The binder covered a mostly helical surface of HPr, the phosphocarrier protein of Bacillota, where exposed leucine and isoleucine side chains lie among small polar residues and adjoining loops. The binder was a 92-residue minibinder that met this surface with its first and third helices.

Target sequence: MKSKIVEVKNATGLHARPASGFAKLATAQKCEVFLEKDGNKINAKSILGILTLAIGQGSKVTIITDGVNEEASLKELVDFVGQLED

Starting binder: SNNATPREKRLARQTQLDLIPLILEVIDEVKRENLGGSPADERARKIFIGQLKGAHAEVKAMAAEPEVDVAGFRRFSRNLQKLLRAIKGKLQ

Structure prediction before any mutation:
């Protein structure tokens, strides 16, 4: 299991299109992927789960990967969030 | 009246448009993830799908308006968030 805290800097956060994009990227990973915010942990392969965290601009969230290729998967997911622009 | 800046209006409009297909994706997820639940869970699932379809129709109507009502869309967004949390809590 690997994890990293990231700050979400884009204006819309992980809502709408960024949330769908993150869920699709997470689903492509061979490992399990979770997001955690304010003590709430959800399955990041679920668009419903991601949307319930209400991740806005300035939010700090933990990305968690657990399983096959977890280190490489974590880097890819962290980079996705860091490259969001709107 | 609407005191939002032009940037706030553009972002709200883009979010309305993105939500139209996104709510359909959530409906598809709700249909798939809880197949085989109790009769009470199946009744709740049908109610939630109906509520999501209502939200989908509502945001489509907002997106069809020539001018963006940012305050109205923020109220819609809060209500949608409450619905999503209720769905997640009942299906897990």
């Amino acid at each position: 299991m690997k994890s990293k805290i990231v700050e979400v800097k884009n204006a819309t956060g992980l809502h709408a299109r960024p949330a769908s994009g993150f869920a699709k990227l997470a689903t492509a990973q061979k490992c399990e992927v979770f997001l955690e915010k304010d003590g709430n942990k959800i399955n990041a392969k679920s668009i419903l789960g991601i949307l319930t965290l209400a991740i806005g601009q300035g939010s700090k969230v933990t990305i968690i990967t657990d399983g096959v290729n977890e280190e490489a998967s974590l880097k890819e997911l962290v980079d996705f969030v860091g490259q969001l622009e709107d | 009246s609407n005191n939002a800046t032009p940037r706030e209006k553009r972002l709200a409009r883009q979010t309305q448009l993105d939500l139209i297909p996104l709510i359909l994706e959530v409906i598809d997820e709700v249909k798939r993830e809880n197949l085989g639940g109790s009769p009470a869970d199946e009744r709740a699932r049908k109610i939630f799908i109906g509520q999501l379809k209502g939200a989908h129709a509502e945001v489509k109507a907002m997106a069809a308006e020539p001018e963006v009502d940012v305050a109205g869309f923020r109220r819609f967004s809060r209500n949608l968030q409450k619905l999503l949390r209720a769905i997640k809590g009942k299906l897990q």

All structures and effects on binding described here were predicted by computation, and none was measured. Each variant carried one replacement and was compared with the incumbent, the best design up to that point.

## Variant 1: Asp18Phe

Asp18Phe, in the binder's first helix, was predicted to be very harmful. The aspartate had rested against target Arg17. The phenylalanine touched both Arg17 and Ala16, but binder Arg85 lost its packing against target Thr52. A bulky ring here may have shifted how the binder sat. The starting design remained the incumbent.

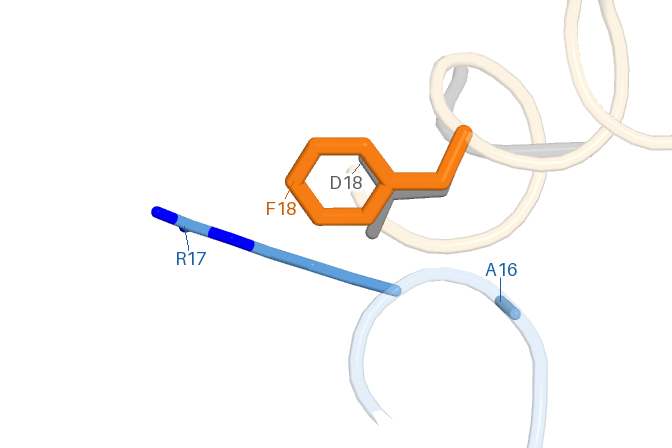
Asp18Phe, with the old side chain in gray, the new one in orange, and target Ala16 and Arg17 in blue. In every panel, a dashed line is a polar contact in that particular model; the text goes by what most predictions agree on, which may be fewer bonds.

## Variant 2: Glu29Lys

With Glu29Lys, farther along the first helix, the design was far less likely to bind, by the model. The glutamate had lain against target Ser46, hydrogen-bonding to it and to the backbone of Ile47. The lysine could not be placed reliably. A carboxylate accepts hydrogen bonds from hydroxyl and backbone NH groups, a role that lysine's amine presumably could not fill.

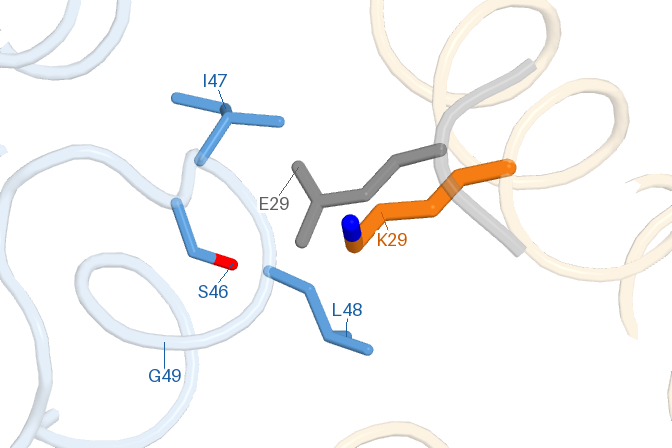
Glu29Lys beside target Ser46, Ile47, Leu48 and Gly49.

## Variant 3: Glu29Thr

The model rated Glu29Thr as strongly harmful. Threonine kept no lasting hold on the target, so the hydrogen bonds to Ser46 and the Ile47 backbone were gone. Although polar, it was probably too short to reach the groups that glutamate had engaged.

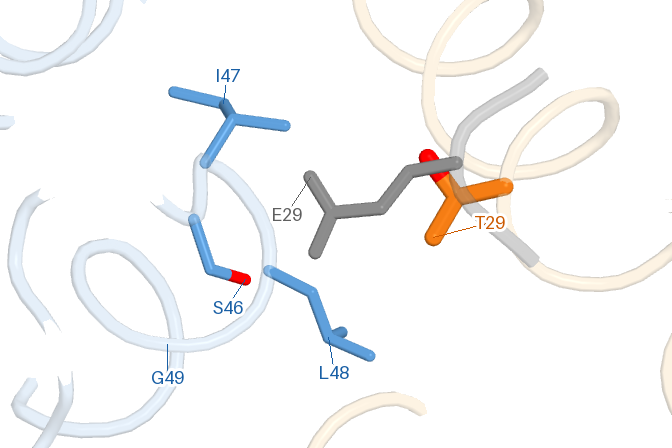
Glu29Thr with the target stretch from Ser46 to Gly49.

## Variant 4: Glu29Tyr

Glu29Tyr made binding much less likely in the prediction. The tyrosine hydrogen-bonded to target Ser46 and lay against Ser46 and Leu48, but it lacked glutamate's bond to the Ile47 backbone. This suggested that reaching Ser46 was not enough, and that the backbone bond, the negative charge or both mattered.

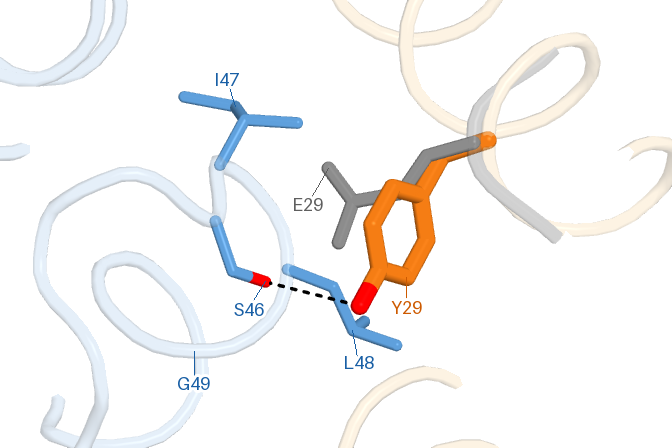
Glu29Tyr near target Ser46, Ile47 and Leu48.

## Variant 5: Gln81Leu

Gln81Leu, in the binder's third helix, was predicted to be helpful. The glutamine had hydrogen-bonded to the backbone of target Leu51 and Thr52, whereas the leucine settled against Thr52 and Ala54. Covering these small side chains with a nonpolar group may have been worth more than hydrogen bonds that had to compete with water. Leu81 was carried forward in the new incumbent.

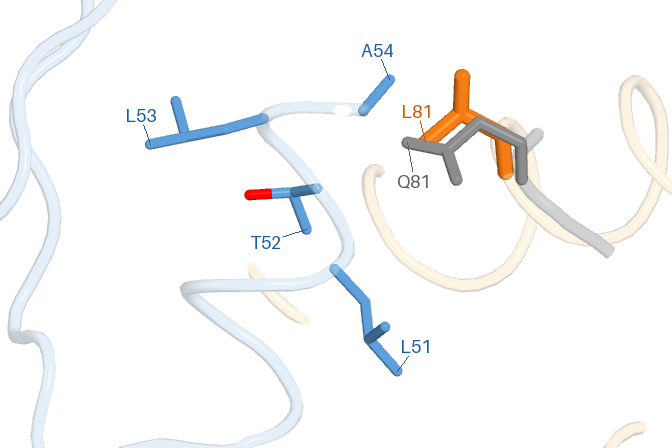
Gln81Leu alongside target Leu51, Thr52, Leu53 and Ala54.

## Variant 6: Lys88His

Lys88His, near the end of the third helix, left the design more likely to bind, by the model. The lysine had stretched across target Ile42, Leu48, Gly49 and Thr52, while the histidine touched only Leu48 and Thr52. The contacts alone did not explain the gain, though removing a full positive charge from a largely nonpolar patch could have helped. His88 joined Leu81 in the incumbent.

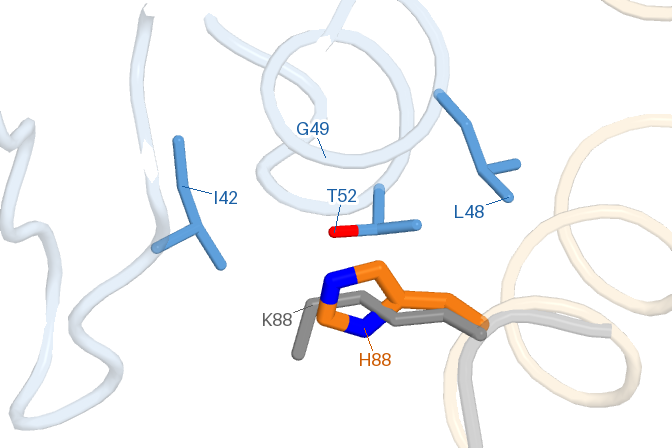
Lys88His with target Ile42, Leu48, Gly49 and Thr52.

## Variant 7: His88Phe

The prediction for His88Phe was that it would be harmful. Phenylalanine kept the histidine's contacts with target Leu48 and Thr52 and extended to Ile42 and Gly49, as lysine had. Broader coverage thus ranked below histidine for both a charged and a nonpolar side chain, suggesting that a compact, polar ring suited this spot. His88 stayed.

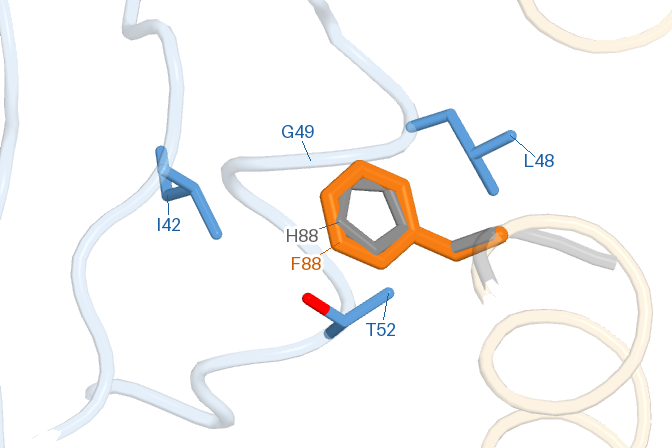
His88Phe next to target Ile42, Leu48, Gly49 and Thr52.

## Variant 8: Glu29Ala

Glu29Ala sharply lowered the modelled likelihood of binding. Alanine's methyl group had no consistent partner on the target, and the hydrogen bonds to Ser46 and the Ile47 backbone were lost. Binder Leu11 picked up a contact with target Thr12, which evidently did not compensate.

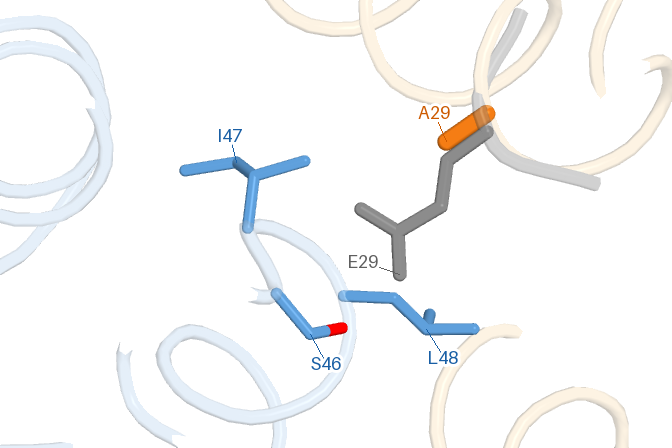
Glu29Ala near target Ser46, Ile47 and Leu48.

## Variant 9: Glu25Tyr

In the first helix, Glu25Tyr was predicted to do considerable harm. The glutamate had formed a hydrogen bond with target Ser20, and the tyrosine leaned on Ile47 instead. Either the loss of that polar link or the bulk of the ring could have been responsible, and this variant did not separate them.

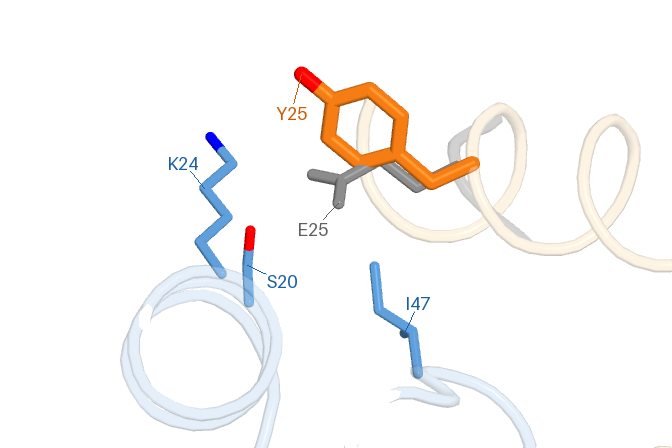
Glu25Tyr with target Ser20, Lys24 and Ile47.

## Variant 10: Asp18Ser

Asp18Ser was predicted to be harmless, though of no benefit. In the incumbent, the aspartate touched target Ala16 and Arg17, and the serine retained only Ala16. Neither the negative charge nor the contact with Arg17 therefore seemed essential. The incumbent kept Asp18.

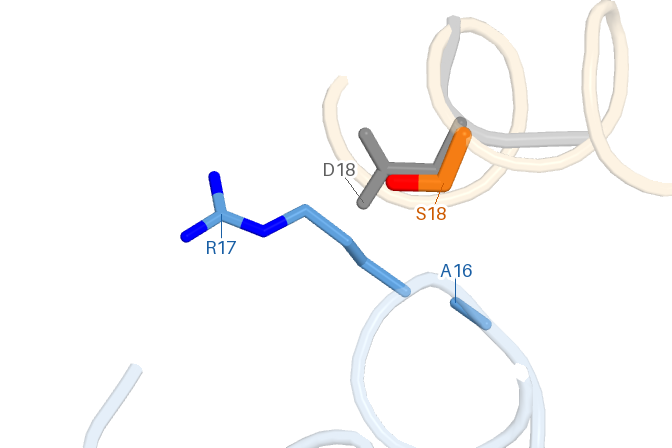
Asp18Ser beside target Ala16 and Arg17.

## Variant 11: Ala55Lys

Ala55Lys, in the binder's second helix, left the design about as likely to bind as before, by the model. Neither alanine nor lysine engaged the target in any sustained way, which probably explained why the extra length and charge made little difference. The replacement was not kept.

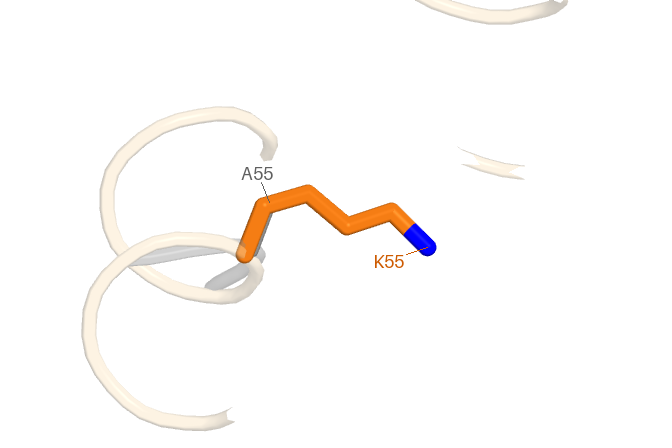
Ala55Lys on the binder, with no target residue near enough to be drawn.

## Variant 12: Leu22Val

The model found Leu22Val, in the first helix, helpful. The leucine had contacted target Ala16, Ser20, Ile47 and Leu51, while the shorter valine met just Ala16 and Ile47. Nearby, binder Leu19 came into contact with target Ala16 as binder Asp18 lost it. The smaller side chain may have let the helix seat more comfortably. Val22 was carried forward with Leu81 and His88.

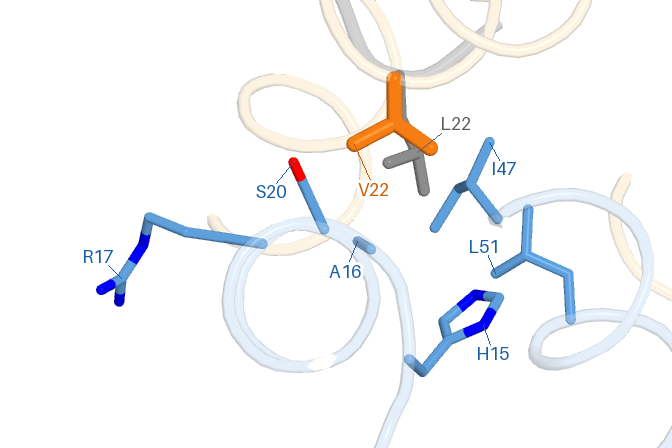
Leu22Val among target Ala16, Ser20, Ile47 and Leu51.

## Variant 13: Val26Tyr

Val26Tyr, a helical turn farther on, gave a design that was far less likely to bind, by the model. The valine had sat against target Ile47 and Leu48, and the tyrosine also reached Leu51. Binder Glu25 gained a salt bridge to target Lys24, and binder Glu29 a contact with target Leu48. In the third helix, however, Leu81 lost target Ala54 and His88 lost target Leu48. The large ring may have wedged that helix away from the surface.

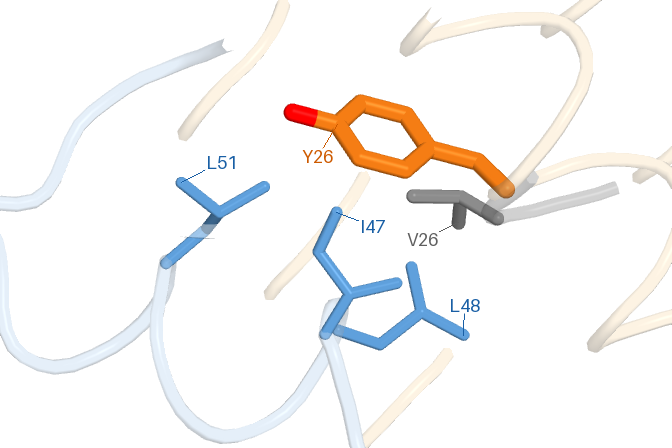
Val26Tyr with target Ile47, Leu48 and Leu51.

## Variant 14: Thr15Tyr

Thr15Tyr, early in the first helix, was neutral in the prediction. The threonine had only grazed target Thr12, His15 and Ala16, whereas the tyrosine rested against His15. This loop region apparently had room for a ring without rewarding it, and the binder kept its threonine.

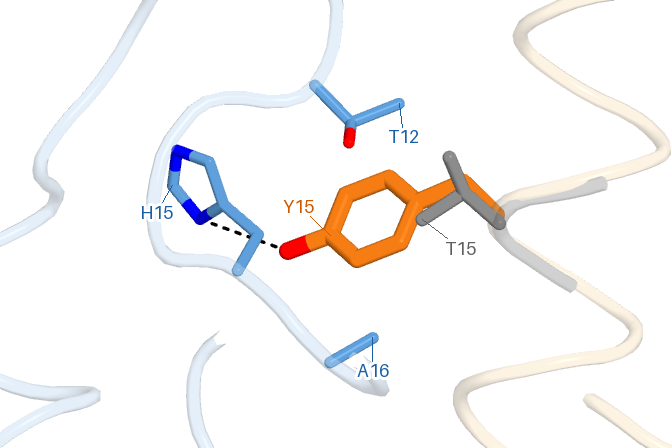
Thr15Tyr near target Thr12, His15 and Ala16.

## Variant 15: Leu19Phe

Leu19Phe made binding neither more nor less likely, by the model. From this first-helix position, both side chains lay against target Ala16. An alanine offers little surface, so leucine perhaps already covered what was available. Leu19 was retained.

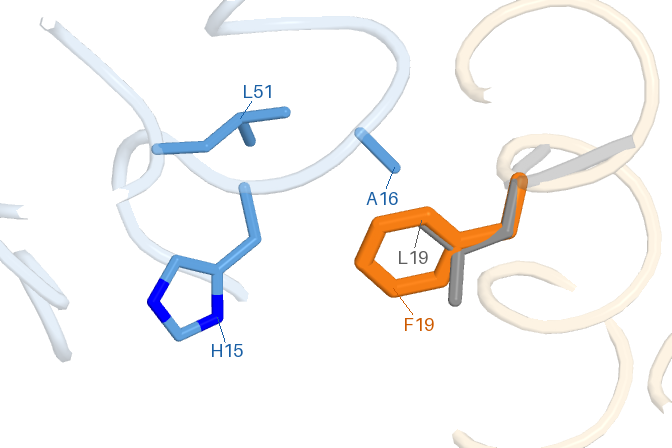
Leu19Phe alongside target His15, Ala16 and Leu51.

## Variant 16: Asp18Gln

Asp18Gln came out as harmless in the model, with no gain. In this incumbent, the aspartate lay against target Arg17 and formed a salt bridge with it. The glutamine touched Ala16 and Arg17 and hydrogen-bonded to the Arg17 backbone. Either the new contacts balanced the lost salt bridge or that bridge had contributed little. Asp18 stayed.

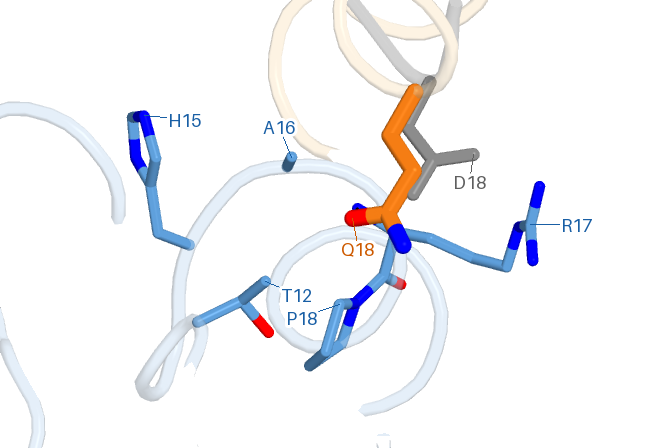
Asp18Gln with target Thr12, His15, Ala16, Arg17 and Pro18.

## Variant 17: Gln14Lys

The predicted likelihood of binding was essentially unchanged by Gln14Lys, in the first helix. The glutamine had brushed target Thr12, Arg17 and Asp86, and the lysine made firmer contact with Thr12 and Asp86. Opposite charges were now close, but water at this edge may have screened their attraction. The incumbent stood.

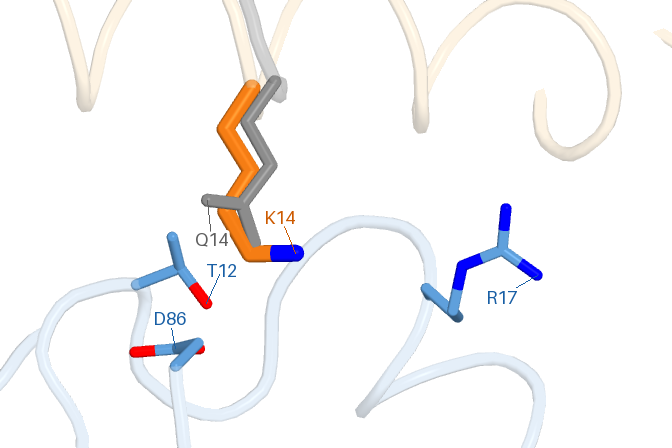
Gln14Lys near target Thr12, Arg17 and Asp86.

## Variant 18: Glu29Trp

Glu29Trp was predicted to be severely harmful. The tryptophan lay across target Ser46 and Leu48 but reproduced neither the hydrogen bond to Ser46 nor the one to the Ile47 backbone. As with tyrosine, aromatic packing appeared to be no substitute for the carboxylate.

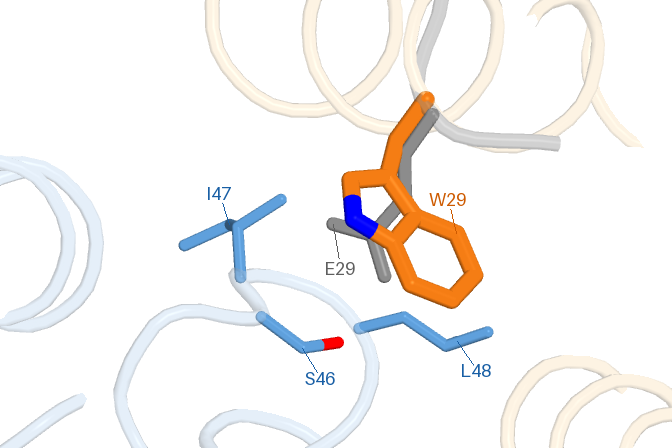
Glu29Trp beside target Ser46, Ile47 and Leu48.

## The best design and what the predictions favored

The best design carried Leu22Val + Gln81Leu + Lys88His and was far more likely to bind than the start, by the model.

Final binder: SNNATPREKRLARQTQLDLIPVILEVIDEVKRENLGGSPADERARKIFIGQLKGAHAEVKAMAAEPEVDVAGFRRFSRNLLKLLRAIHGKLQ

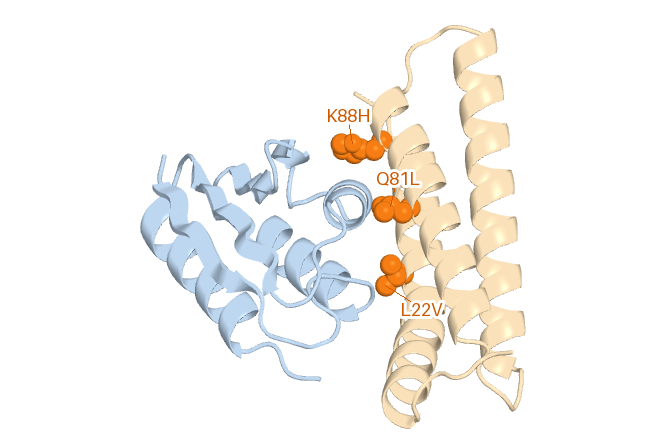
The final complex, with the target in pale blue, the binder in pale orange, and binder Val22, Leu81 and His88 as orange spheres.

The predictions favored modestly sized nonpolar side chains over the target patch formed by Ile47, Leu48 and Leu51. Binder Val22, Val26, Leu84 and Ile87 covered it, although the last two were never varied. Valine was preferred to leucine at binder position 22 and strongly preferred to tyrosine at 26. Around target Thr52, which binder Arg85 also engaged, the model favored leucine over glutamine at 81 and histidine over lysine or phenylalanine at 88.

The clearest polar preference was for glutamate at binder position 29, bonded to target Ser46 and the Ile47 backbone. Small, positive and aromatic replacements all fared far worse. Binder Glu25, bonded to target Ser20, also appeared worth keeping, though only tyrosine was tried there.

Binder positions 14, 15, 19 and 55 tolerated the replacements tried, and 18 accepted serine or glutamine. Overall, the predictions favored preserving both glutamates and avoiding large aromatic rings at 18, 25, 26 and 29, even where a ring touched more of the target.